Biochemist: The target is small ribosomal subunit protein bS6 from Clostridia: MNKYESVIIVNPNIDEAGLKALEEKFTGLINENGKVESVENMGKKRLAYEIKKFKEGTYMLFNFEANPDSIKELERVYRITDDVIKFIVVRKED

The starting minibinder is: SSKEWKREFREHAKKEIEEAKEEAKEEGIEIDEDELEELKEAVEEWLEKLPTPRELKNAVKAAAEKYKGVLDVKEHLANEASMFIVLWDKRNQ

Co-folded model of the target and the binder:
Amino acid sequence: MNKYESVIIVNPNIDEAGLKALEEKFTGLINENGKVESVENMGKKRLAYEIKKFKEGTYMLFNFEANPDSIKELERVYRITDDVIKFIVVRKED
Amino acid sequence: SSKEWKREFREHAKKEIEEAKEEAKEEGIEIDEDELEELKEAVEEWLEKLPTPRELKNAVKAAAEKYKGVLDVKEHLANEASMFIVLWDKRNQ
Repeated sequence: MNKYESVIIVNPNIDEAGLKALEEKFTGLINENGKVESVENMGKKRLAYEIKKFKEGTYMLFNFEANPDSIKELERVYRITDDVIKFIVVRKED
Repeated sequence: SSKEWKREFREHAKKEIEEAKEEAKEEGIEIDEDELEELKEAVEEWLEKLPTPRELKNAVKAAAEKYKGVLDVKEHLANEASMFIVLWDKRNQ
């Protein structure tokens, strides 16, 4: 099990219920092969450059432990989820 | 420990550059390969010299006029840097 941080930028126009559904989707996926430590809604932030006509996006931060082999699947699910505009997944070293 | 964000940024930047090239190809847009190579070299210099992702983002934005032939790549890199800033700021709380 390795420790990870992930930031996603979400469509700023979805409502709270939609955002909660995304949170539950990704925490559920992570918990299949790991353990979510925290999820934080960091609010709407202006993008450095417009993405797909959006000038801002809602940032979410996930801290979790997971089997390294499961990270590619998380990234794949992010990539095919329409409301996820952009994402990163970073391994914490120690 | 600050080497973690630089390594991860470099890996994600490779993916962003390939995506930008594929998008340009699908749209019939020519990418200036000489400018792309110069931008890649600049990013490596920035990663070596700059201690924080905020400084990297500022460098990418300041270079916007210089690398017009690869504008989409710069935009992807700047937005990527913004996500790394979130992680950096969280660590320094």

How does it sit?

Structural biologist: All structures and binding outcomes here are computed, with nothing measured. Binder helix 4 lays Met83, Phe84, Val86 and Leu87 across the target's sheet, around Val7, Ile88 and Val90. Binder Asn79 holds the target loop carrying Ala48 and Tyr49, while helix 1 adds salt bridges.

Biochemist: Does N79V with R91L compromise binding?

Structural biologist: Asn79 hydrogen-bonds to that loop's backbone, and binder Arg91 pairs with target Glu5. Yes, predicted binding is severely compromised. No reliable pose emerges, so lost polar contacts are only a plausible cause, and neither mutation can be singled out.

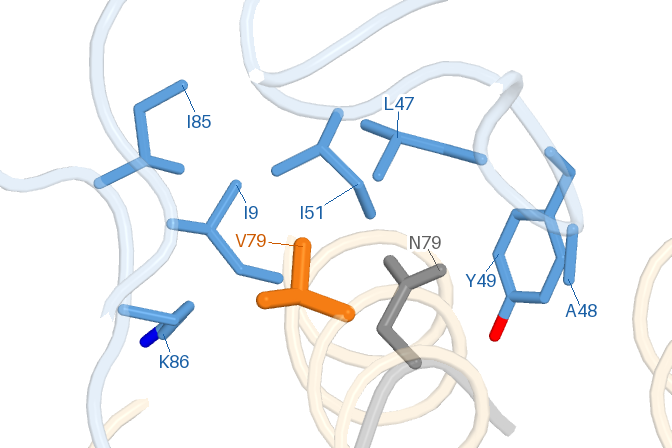
N79V near target Ala48 and Tyr49, with the old side chain gray, the new orange and target residues blue. Throughout, dashed lines are the polar contacts of just the one model drawn; the text follows the consensus of the predictions, so the two can differ.

Biochemist: Characterise the effect of N79E with K90M.

Structural biologist: Asn79 holds the loop, while Lys90 pairs with target Glu40 and touches Leu61. Unfavourable: predicted binding suffers. Glu79 bonds to target Ala48 and Tyr59 but loses Tyr49, and Met90 forfeits the salt bridge. Either loss could matter.

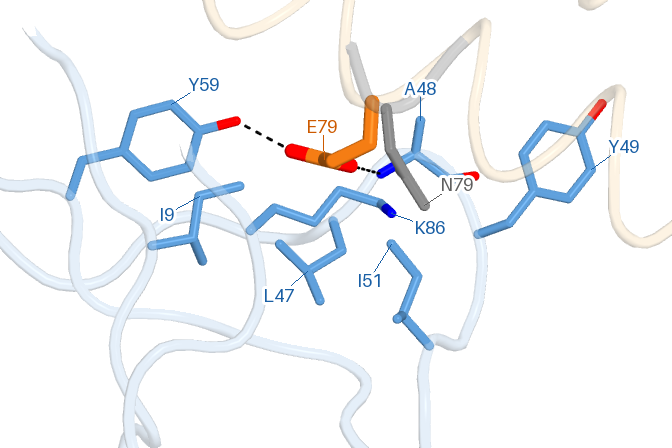
N79E near target Ala48, Tyr49 and Tyr59.

Biochemist: Imagine only R91K. How would affinity compare?

Structural biologist: Arg91 pairs with target Glu5. Predicted affinity is comparable. Lys91 makes no lasting contact, suggesting that this bridge contributes little.

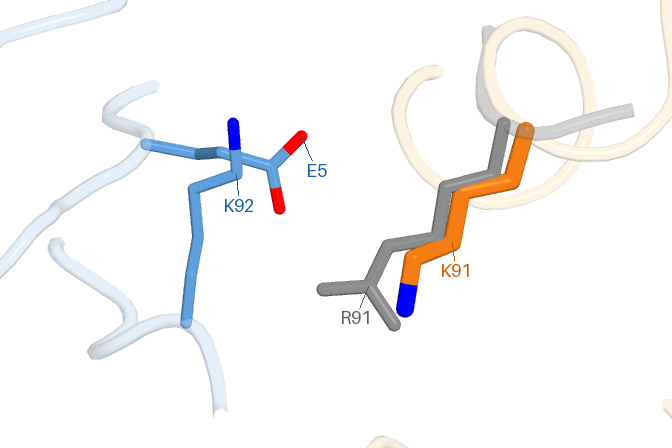
R91K near target Glu5 and Lys92.

Biochemist: Tell me if M83P compromises binding.

Structural biologist: Met83 nestles among target Val7, Ile9, Lys86, Phe87 and Ile88. Yes, drastically, in the prediction. No dependable pose remains; proline probably both empties that site and disrupts helix 4.

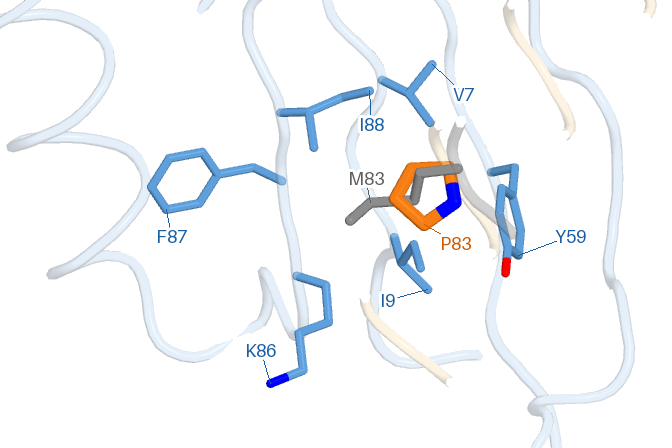
M83P near target Val7, Ile9 and Ile88.

Biochemist: What is the effect of K61M with L87I?

Structural biologist: Lys61, in helix 3, touches target Tyr49; Leu87 meets target Glu5, Val7, Ile88 and Val90. Favourable: predicted binding improves, making this the current lead. Met61 reaches both Ala48 and Tyr49, while Ile87 keeps leucine's partners except Ile88. Better nonpolar fit may explain it, though the credit cannot be divided.

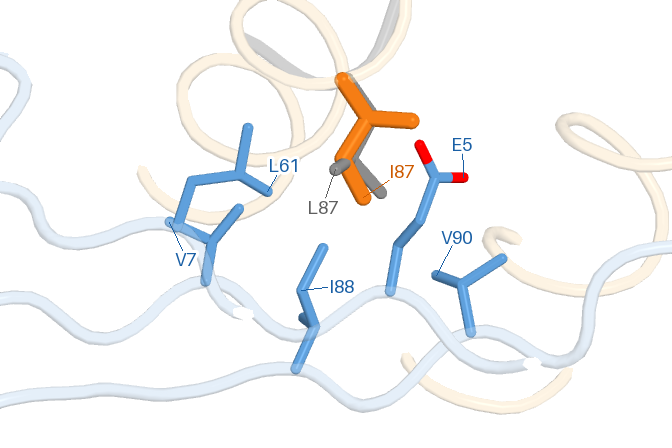
L87I near target Val7, Ile88 and Val90.

Biochemist: Suppose that lead also carries E8N and S82E. How does affinity compare?

Structural biologist: Glu8, in helix 1, rests on target Val90; Ser82 grazes target Ala48 and Tyr59. Modelled affinity is roughly unchanged. Asn8 adds a hydrogen bond to the backbone of target Arg91, without evident benefit, and Glu82 stays peripheral. Neither is kept.

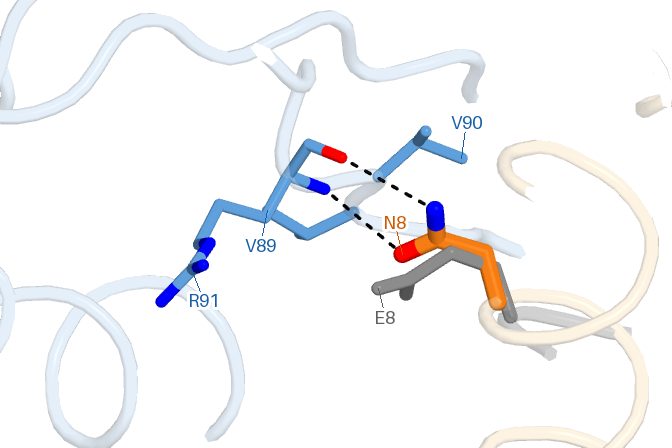
E8N near target Val90 and Arg91.

Biochemist: Does I87G compromise binding?

Structural biologist: Ile87 sits against target Glu5, Val7 and Val90. Yes, binding is predicted to weaken. Gly87 only brushes Glu5, probably leaving the valines uncovered and the helix more flexible.

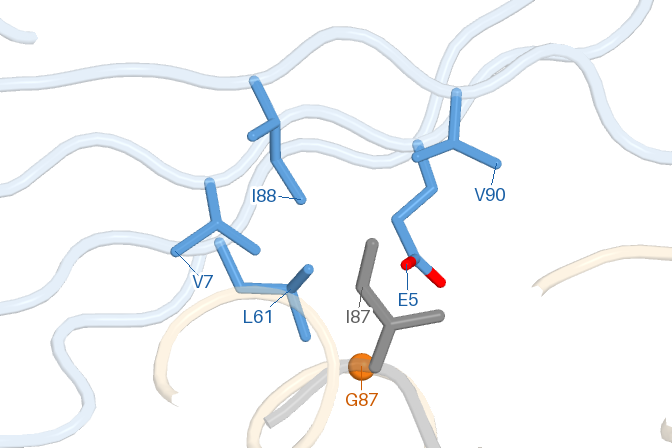
I87G near target Glu5, Val7 and Val90.

Biochemist: How would you characterise I87N?

Structural biologist: It replaces the same isoleucine over the target's valines. Strongly unfavourable: computed binding falls sharply. Asn87 touches only target Glu5, and a polar amide seems poorly suited to this greasy patch.

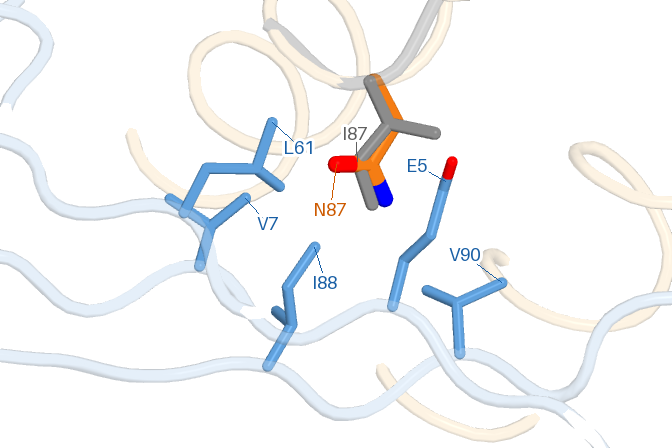
I87N near target Glu5, Val7 and Val90.

Biochemist: Imagine I87Y instead. Where would affinity stand?

Structural biologist: Again, Ile87 covers target Val7 and Val90 beside Glu5. Predicted affinity is far lower than the current lead's. Tyr87 keeps Glu5 and Val90 but misses Val7, so shape apparently matters alongside hydrophobicity.

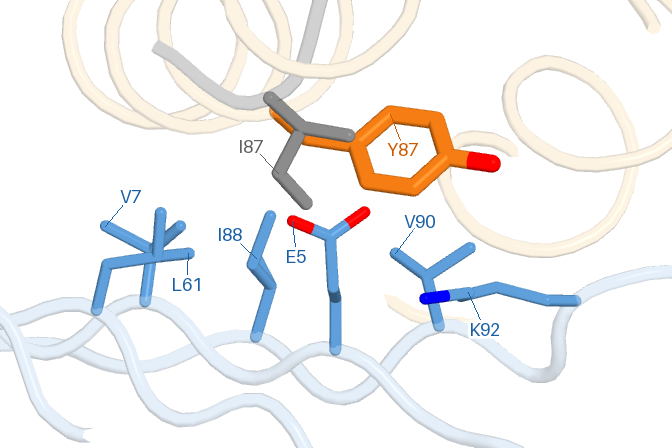
I87Y near target Glu5, Val7 and Val90.

Biochemist: Tell me whether V86W compromises binding.

Structural biologist: Val86 fits against target Val7, Met42 and Tyr59. Yes, the predicted loss is large. Trp86 retains the latter two but trades Val7 for target Lys45, suggesting that the ring is too big for valine's place.

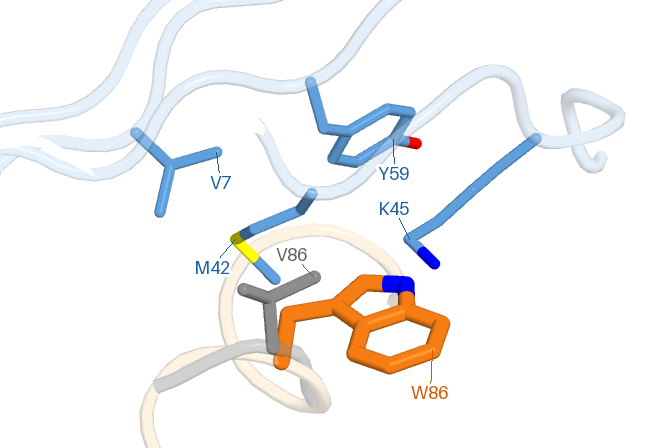
V86W near target Val7, Met42, Lys45 and Tyr59.

Biochemist: Characterise the effect of S82D.

Structural biologist: Ser82 skims target Ala48 and Tyr59. Neutral: predicted binding is unaltered. Asp82 only grazes those and target Leu47. Like glutamate earlier, it probably engages too little to matter.

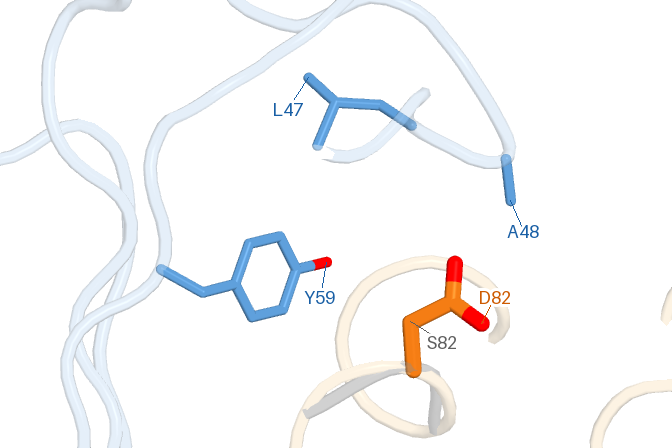
S82D near target Leu47, Ala48 and Tyr59.

Biochemist: Picture the current lead with E4N and M61I. How does it compare?

Structural biologist: Glu4 touches target Lys92 and Glu93, with like charges nearby on Glu93 and Glu5; Met61 covers target Ala48 and Tyr49. Expected affinity is similar. Asn4 removes the repulsion and bonds to the backbone of target Arg91, while Ile61 loses Ala48. The effects may be small or may cancel.

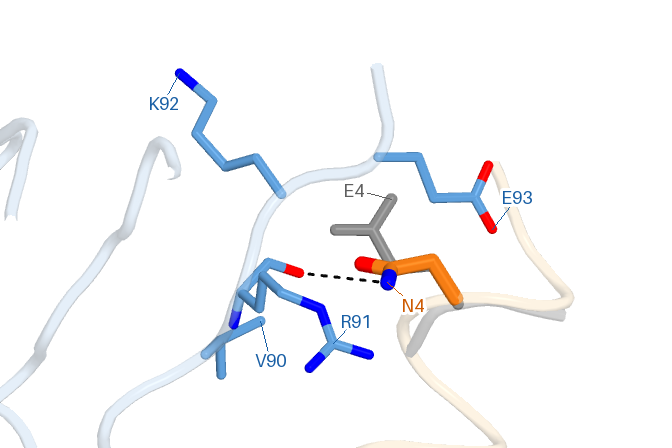
E4N near target Arg91, Lys92 and Glu93.

Biochemist: Does R91K compromise binding in the current lead?

Structural biologist: Binder Arg91 still pairs with target Glu5. No, predicted binding is intact. In this round Lys91 keeps the bridge, so lysine seems tolerated with or without it. Arginine stays.

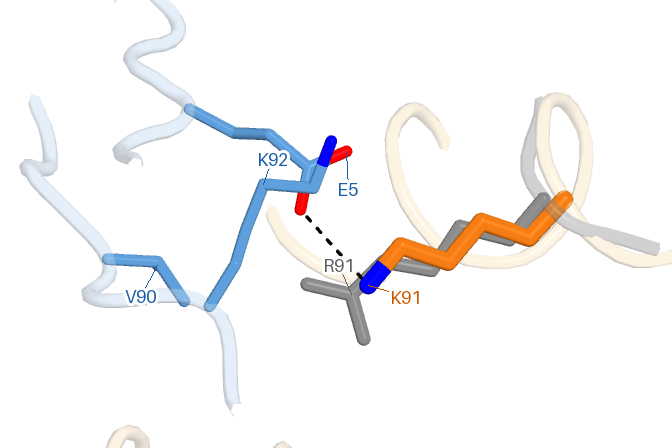
R91K near target Glu5, Val90 and Lys92.

Biochemist: What effect does E80W have?

Structural biologist: Glu80, in helix 4, hardly reaches target Lys86 and Ile88. Unfavourable: modelled binding suffers. Trp80 leans on Lys86, while binder His12 loses its hydrogen bond to target Val89, and binder Lys15 and Glu16 lose bridges to target Glu75 and Lys86. Its bulk may disturb helix 1.

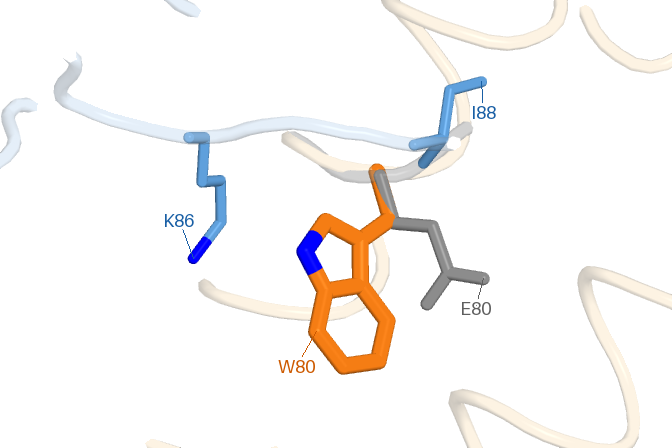
E80W near target Lys86 and Ile88.

Biochemist: If F84H is the only difference, how does affinity compare?

Structural biologist: Phe84 lies on target Ile88 and Val90. Predicted affinity is about the same. His84 keeps only Ile88. The same binder His12 and Lys15 interactions vanish here too, so those alone are unlikely to explain the previous round.

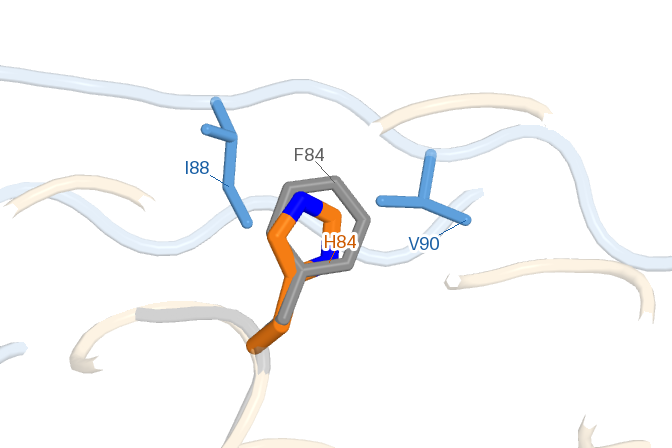
F84H near target Ile88 and Val90.

Biochemist: Tell me if K74V compromises binding.

Structural biologist: Lys74, in helix 4, hydrogen-bonds to target Tyr49. The mutation strengthens predicted binding and joins the current lead. Val74 scarcely contacts Tyr49, so the contacts don't explain the gain.

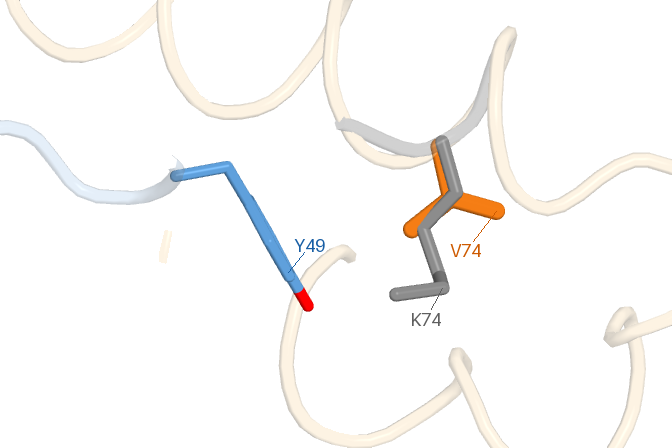
K74V near target Tyr49.

Biochemist: How would you characterise V74I?

Structural biologist: Val74 just brushes target Tyr49. Neutral: computed binding holds steady. Ile74 does settle against the ring, but that packing apparently adds little, and valine stays.

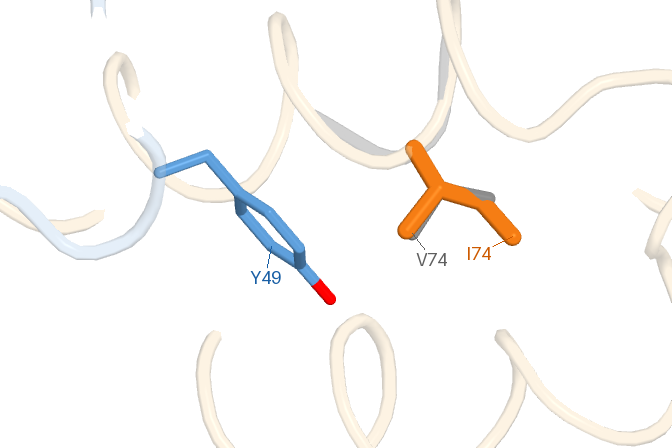
V74I near target Tyr49.

Biochemist: Imagine the current lead with E80L. How would affinity compare?

Structural biologist: Glu80 sits at the fringe of target Lys86 and Ile88. Predicted affinity is higher, and the mutation is kept. Leu80 only grazes Ile88, but binder Glu19 gains a bridge to Lys86, and binder Asn79 shifts its packing from Lys86 to target Tyr49. Leucine may let its neighbours settle where tryptophan crowds them.

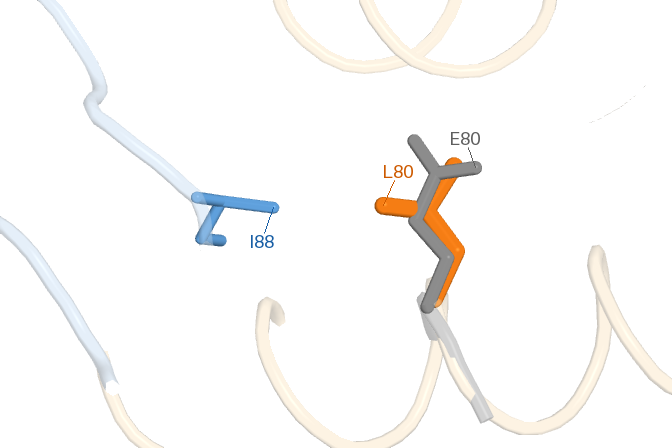
E80L near target Ile88.

Biochemist: Which design is best overall?

Structural biologist: The one carrying K61M, K74V, E80L and L87I. It is predicted to bind far better than the start, with a confidently modelled interface: SSKEWKREFREHAKKEIEEAKEEAKEEGIEIDEDELEELKEAVEEWLEKLPTPRELKNAVMAAAEKYKGVLDVVEHLANLASMFIVIWDKRNQ

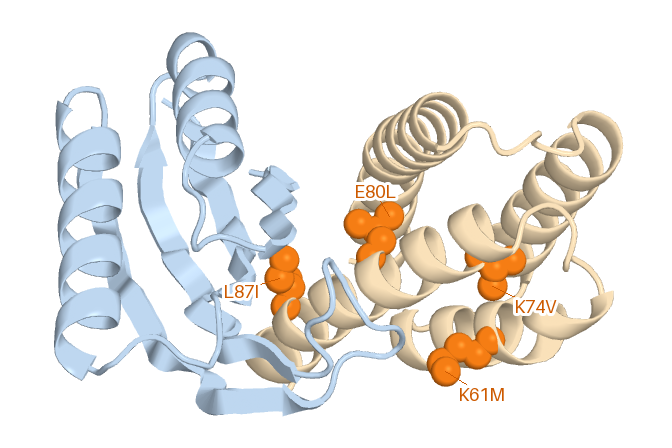
The final complex, with the target pale blue, the binder pale orange and side chains that differ from the start as orange spheres.

Biochemist: What does this target want from a binder?

Structural biologist: The predictions favour a helix with closely fitted nonpolar side chains over the target's sheet: methionine at binder position 83, compact valine at 86, and isoleucine or leucine at 87, all touching target Val7. They also favour keeping Asn79 for the target's loop backbone and Lys90 for target Glu40, and placing methionine at 61, though that evidence comes from paired mutations.

At the binder's edges, they favour valine or isoleucine at 74 and leucine at 80, while 82 tolerates acids, 84 histidine and 91 lysine. They argue against proline at 83, tryptophan at 80 or 86, and glycine, asparagine or tyrosine at 87.